# Shaping a minibinder interface against 4a-hydroxytetrahydrobiopterin dehydratase

The target was 4a-hydroxytetrahydrobiopterin dehydratase from Trichosporonaceae: MHIRSMSSSAEPPSPPERARRPSPYRLPALPDFLAAFAPLHAVGWRLQVLPGSLRDMPHSAADELASSADLQGRRLVRAYAFPRDRDGWRALVAAMSSIGQVVEDLDHHPLLLAAPASDLPPGVAELADAPDGYVLYVATHTHTPMPPLGLQMEGKPAPGVTGKDVAFAERVERAARHSHYV

The starting design was a 67-residue minibinder: MKFSDALAMFDDLLDRPDLLVKIVKRGGIYRIGVTEIETGRVNSVSFSEKNSEGLAERIIALKRKYD

The site combined a helix and a strand of the target. The binder's first helix laid Phe3, Leu7 and Leu14 against the target's helical residues Met96, Val93 and Trp89, while its Asp11 and Asp15 formed salt bridges with target Arg90 and Arg86. The binder's first strand paired with the target strand through backbone hydrogen bonds to Leu112 and Ala114.

All structures were computed, and every verdict on binding came from a prediction rather than a measurement. Each variant was built on, and compared with, the best design so far, called the incumbent. Substitutions always refer to the binder.

## The paired strand

On this prediction, I23Y would have made binding far weaker. Ile23, in the binder's first strand, had rested against target Trp89, Met96 and Ala114 while hydrogen bonding to the Ala114 backbone. The variant could not be placed reliably on the target, so its contacts were unknown, but tyrosine was plausibly too bulky for this space. The starting design remained the incumbent.

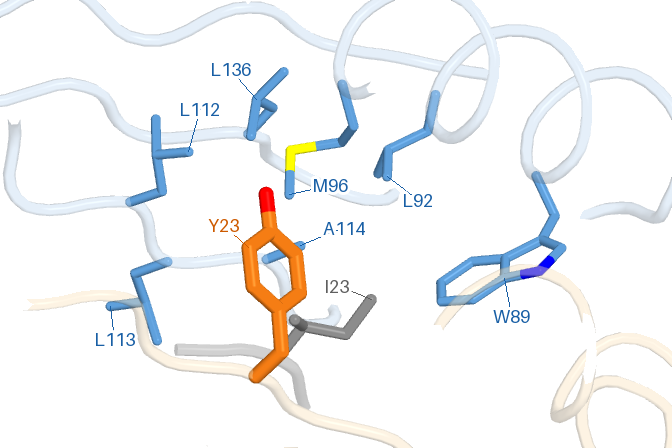
I23Y, with the old side chain in gray, the new one in orange, and target residues including Trp89, Met96 and Ala114 in blue. The close-ups each come from a single predicted structure, whose polar contacts are dashed; the text goes by what most predictions agree on, which may be fewer bonds.

K25V yielded a binder predicted to grip the target more firmly than the incumbent. Like lysine, valine at this strand position touched target Leu112 and bonded to its backbone, and the binder's Val24 gained contact with target Leu113. An uncharged, β-branched residue may have suited both the strand and its nonpolar surroundings. K25V was carried forward.

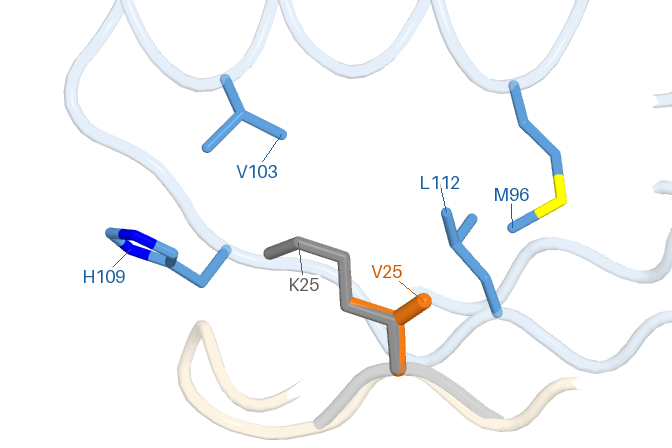
K25V beside target Met96, Val103, His109 and Leu112.

With A8D+I23Y in place, the modelled binder appeared to underperform the incumbent by a wide margin. Ala8, in the binder's first helix, had made no consistent target contact, whereas Ile23 had lain against target Trp89, Met96 and Ala114. No dependable bound structure emerged. The tyrosine was the likely cause, having done similar damage alone, and neither substitution was kept.

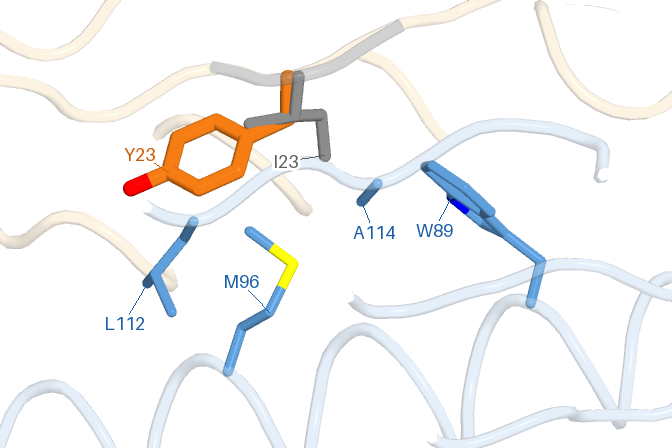
I23Y among target Trp89, Met96, Leu112 and Ala114.

The predicted consequence of V25F was strengthened binding. Phenylalanine preserved the packing and backbone hydrogen bond with target Leu112 and also reached Val103 on the target helix. Its ring probably covered hydrophobic surface that valine was too short to bury. This variant became the incumbent.

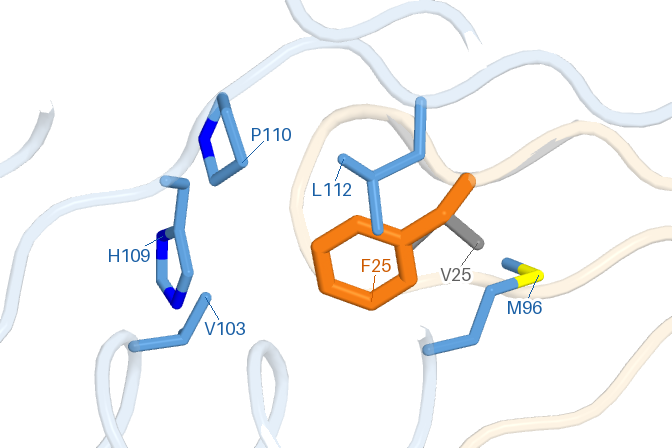
V25F with target Val103, Pro110 and Leu112.

## The helix face and the hydrophobic center

F3L+L7S was predicted to make binding far stronger. In the binder's first helix, Phe3 had contacted target Met96, and Leu3 now met both Met96 and Val93. Ser7 retained the contact that Leu7 had made with target Val93 and added a hydrogen bond to Trp89. Elsewhere, binder Lys50 gained a salt bridge with target Glu104.

Some contacts disappeared: binder Val21 and Ile23 stopped packing against target Trp89 and Ala114, respectively, and a backbone hydrogen bond between binder Asp11 and target Arg86 was lost. The smaller side chains may have let the helix settle more favorably, although neither could be credited separately. Both were carried forward.

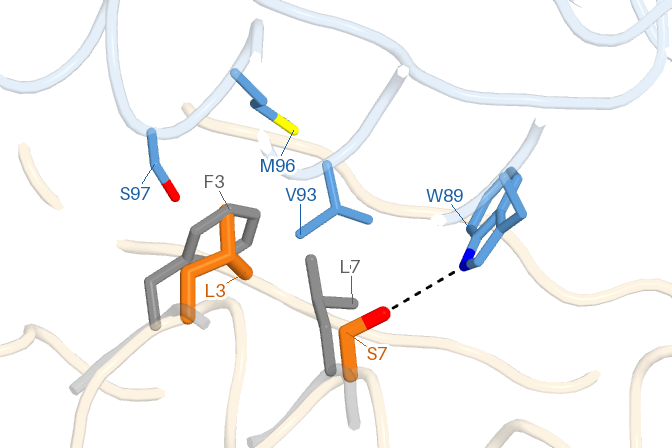
F3L+L7S facing target Trp89, Val93, Met96 and Ser97.

S4T yielded a binder expected to hold the target about as firmly as the incumbent. Serine and threonine at this helix position both merely grazed target Val93 and Ser97, so the added methyl group apparently had little to engage. Ser4 was retained.

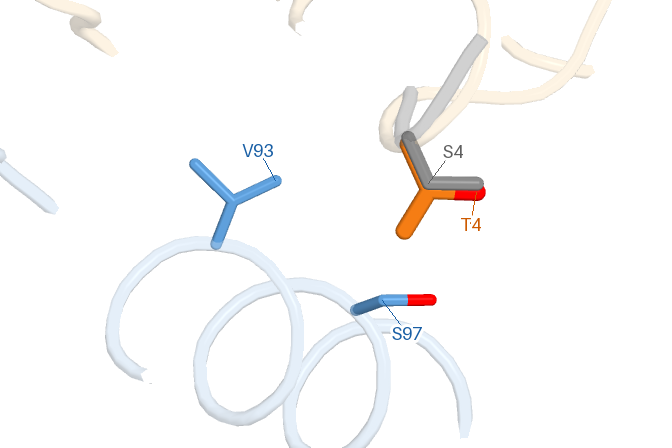
S4T near target Val93 and Ser97.

With I23G in place, the binder fell short of the incumbent in predicted binding. Glycine kept the strand's backbone hydrogen bond with target Ala114 but had no side chain to meet Trp89 and Met96. Binder Leu14 and Val21 gained contacts with target Arg86 and Trp89, respectively, while the salt bridge to target Glu104 vanished. An unfilled hydrophobic space and a more flexible strand could both explain the decline. Ile23 stayed.

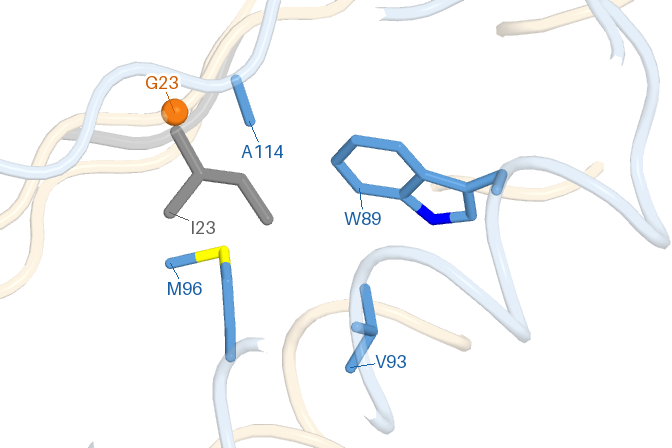
I23G amid target Trp89, Val93, Met96 and Ala114.

## Side chains along the strand and helix

The computed consequence of F25Y+R26E was preserved binding. On the binder strand, Phe25 had contacted target Val103, Pro110 and Leu112. Tyr25 lost Val103, kept the others along with the backbone pairing, and hydrogen bonded to target His109. Glu26 leaned on target Leu111 as Arg26 had, suggesting that this contact depended little on charge. The incumbent was unchanged.

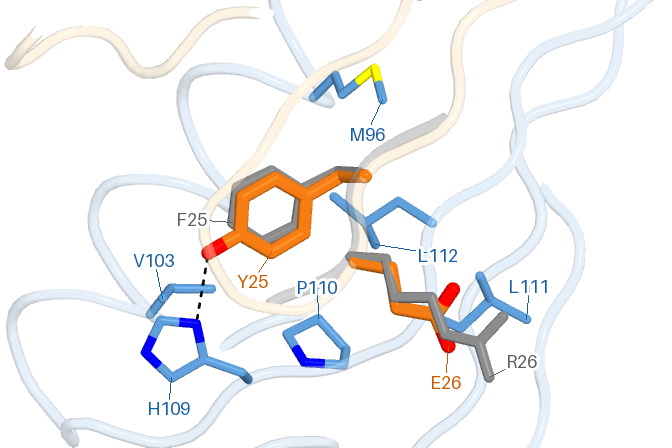
F25Y+R26E with target Val103, His109, Pro110, Leu111 and Leu112.

On this prediction, D11I+I23M would have made binding weaker. On the binder helix, Ile11 exchanged the salt bridge with target Arg90 for packing against Arg86, Trp89 and Arg90. On the strand, Met23 kept the contacts of isoleucine and added packing against target Ala114, and Val21 regained target Trp89. However, binder Ser7 lost its hydrogen bond, and target Glu104 lost Lys50 and lay near the binder's like-charged Glu49. The added nonpolar contact seemingly did not repay the polar losses, but neither substitution could be blamed alone. Both were set aside.

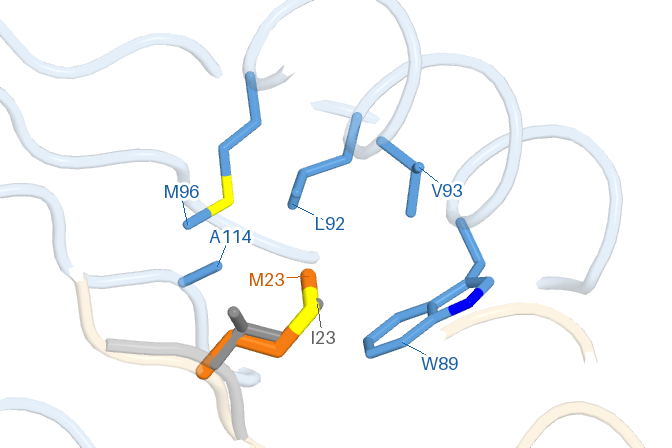
I23M among target Trp89, Leu92, Val93, Met96 and Ala114.

L3V gave a binder modelled to grip the target about as firmly as the incumbent. Leu3 had touched target Val93 and Met96, whereas the shorter valine met Ser97 instead. This end of the binder helix appeared to accept more than one aliphatic packing arrangement. Leu3 was kept.

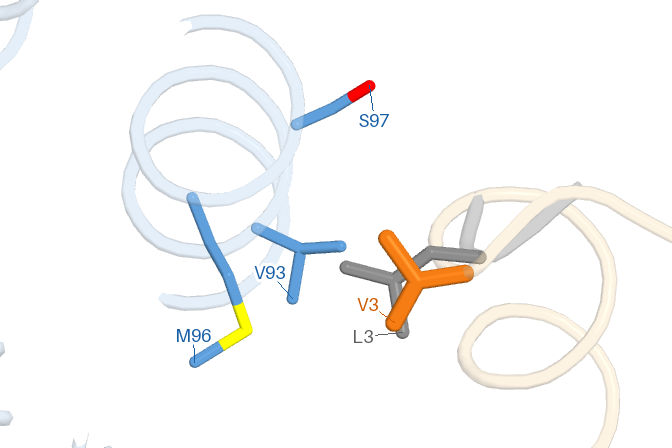
L3V opposite target Val93, Met96 and Ser97.

With D11N in place, the binder appeared to match the incumbent in computed affinity. The neutral amide gave up the helix's salt bridge with target Arg90 and only brushed Arg86 and Trp89, while binder Leu20 gained contact with target Pro116. That salt bridge therefore seemed dispensable, and its loss alone was unlikely to explain the result for D11I+I23M. Asp11 remained.

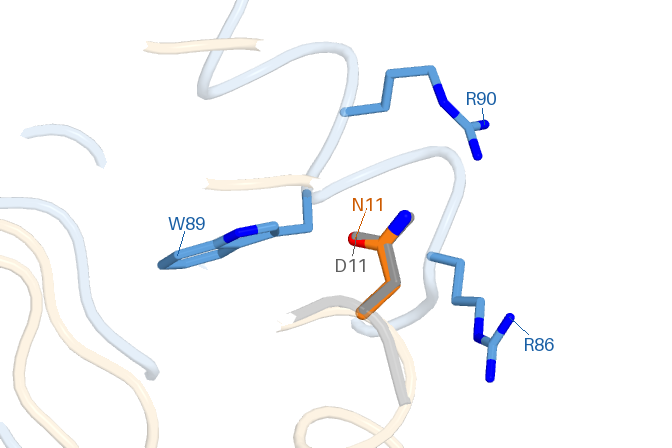
D11N near target Arg86, Trp89 and Arg90.

The expected consequence of V21L was essentially unchanged binding. Val21, on the binder strand, had lain just within reach of target Trp89, Ala114, Ala115 and Pro116. Leucine made fuller contact with Trp89, and binder Leu14 picked up target Arg86. The contacts did not reveal why this extra packing brought no gain, and the substitution was not adopted.

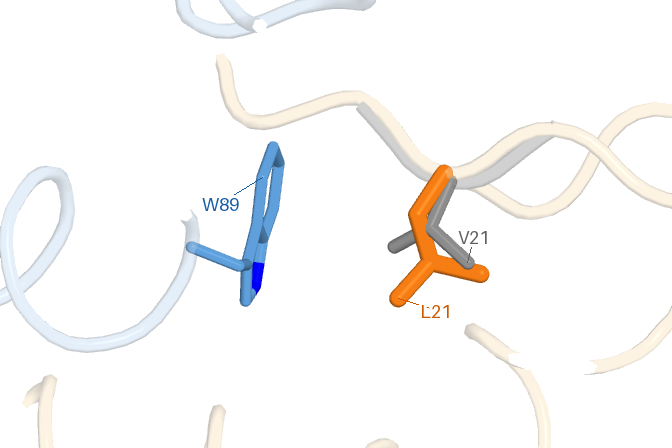
V21L beside target Trp89.

D12Q was predicted to make binding no different. Both aspartate and glutamine at this helix position made only glancing contact with target Arg86, so the negative charge had probably contributed little. The incumbent stood.

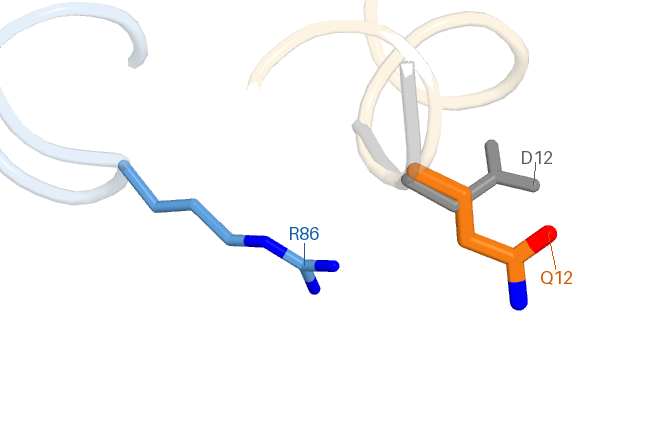
D12Q near target Arg86.

## The strand ends and adjoining loops

V24F+F25I yielded a binder predicted to grip the target far less firmly than the incumbent. Val24 had only skimmed the target, whereas Phe24 pressed against target Leu111 and Leu113. Ile25 kept the packing and backbone bond with target Leu112 but traded Val103 and Pro110 for Met96. The binder also lost the contacts of its Arg26, Tyr30 and Lys50 with target Leu111, Met96 and Glu104, respectively. Added bulk at position 24, removal of the ring at 25, or both may have disturbed the seating of the sheet. The pair was discarded.

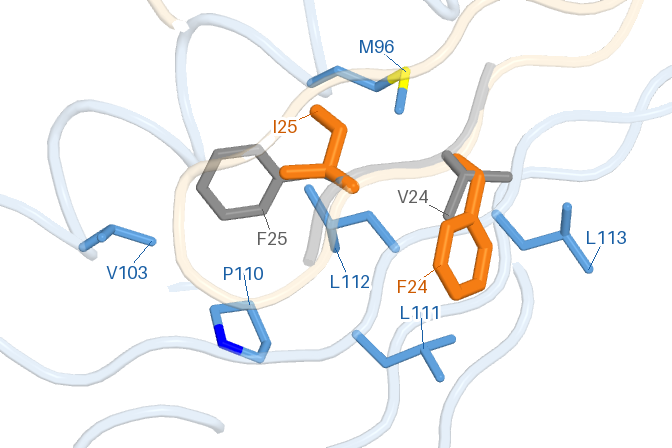
V24F+F25I with target Met96, Val103, Pro110, Leu111, Leu112 and Leu113.

With F25Y alone in place, the modelled binder appeared to match the incumbent. Tyrosine retained the ring's contacts with target Val103, Pro110 and Leu112, as well as the backbone pairing. It added a hydrogen bond to target His109, which also gained a backbone hydrogen bond with binder Gly28. These bonds may only have repaid the cost of removing water from polar groups. Phe25 was retained.

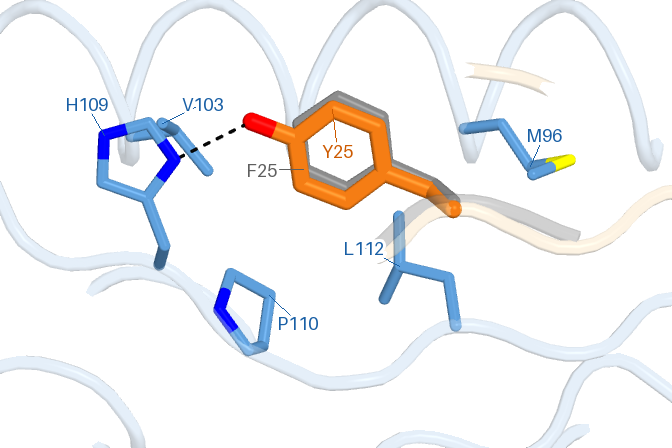
F25Y beside target Val103, His109, Pro110 and Leu112.

The predicted consequence of L20P was preserved binding. Leu20 had lain against target Asp119, and proline met Pro116 instead. Binder Leu14, Val21 and Lys22 gained contacts with target Arg86, Trp89 and Leu113, respectively. Proline often disrupts strands, but was perhaps tolerated because it lay outside the segment hydrogen bonded to the target. Leu20 stayed.

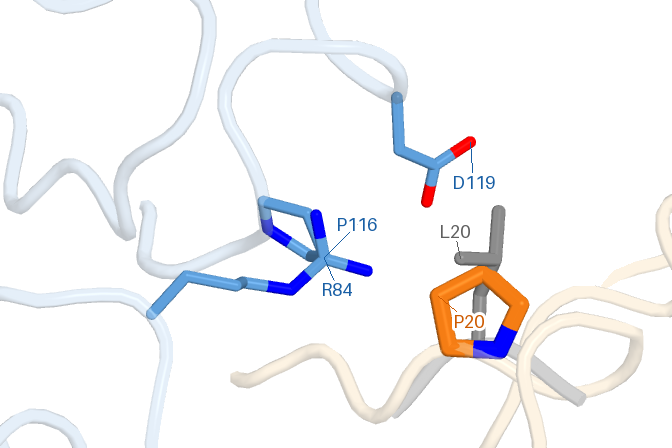
L20P near target Arg84, Pro116 and Asp119.

On this prediction, G28T would have left binding about the same. Glycine and threonine in this binder loop each made only marginal contact with target His109, suggesting room for a side chain but little for it to do. Gly28 was kept.

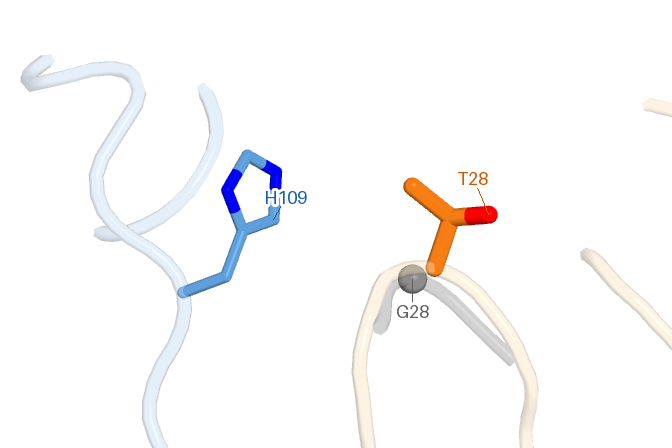
G28T near target His109.

## The interface as a whole

The best design carried F3L+L7S+K25F, and its predicted binding far exceeded that of the start: MKLSDASAMFDDLLDRPDLLVKIVFRGGIYRIGVTEIETGRVNSVSFSEKNSEGLAERIIALKRKYD

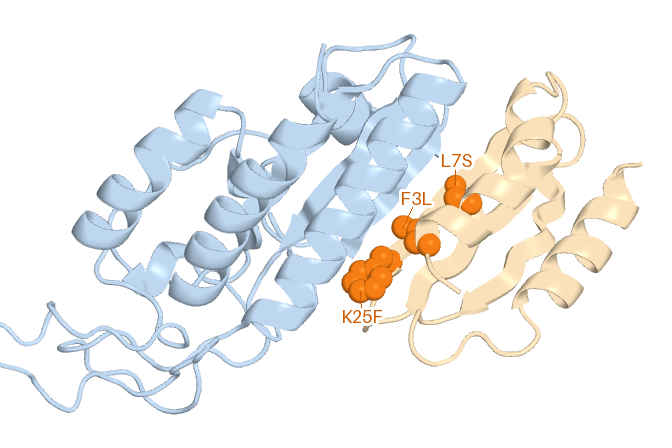
The final complex, with the target in pale blue, the binder in pale orange, and side chains that differ from the start as orange spheres.

The predictions favored a binder strand paired with the backbone of target Leu112 and Ala114 and anchored by positions 23 and 25. Position 23 did best with isoleucine against target Trp89 and Met96. Position 25 preferred an aromatic ring, phenylalanine or tyrosine, lying among target Val103, Pro110 and Leu112. On the binder helix, they favored leucine or valine at position 3 together with serine at 7, which could hydrogen bond to target Trp89.

Binder positions 4, 11, 12, 20, 21, 26 and 28 each tolerated a substitution without gain. The salt bridge from binder Lys50 to target Glu104 accompanied the largest improvement and was lost in several poorer variants, although its contribution was never isolated. The predictions argued against tyrosine or glycine at position 23, and against the combinations D11I+I23M and V24F+F25I.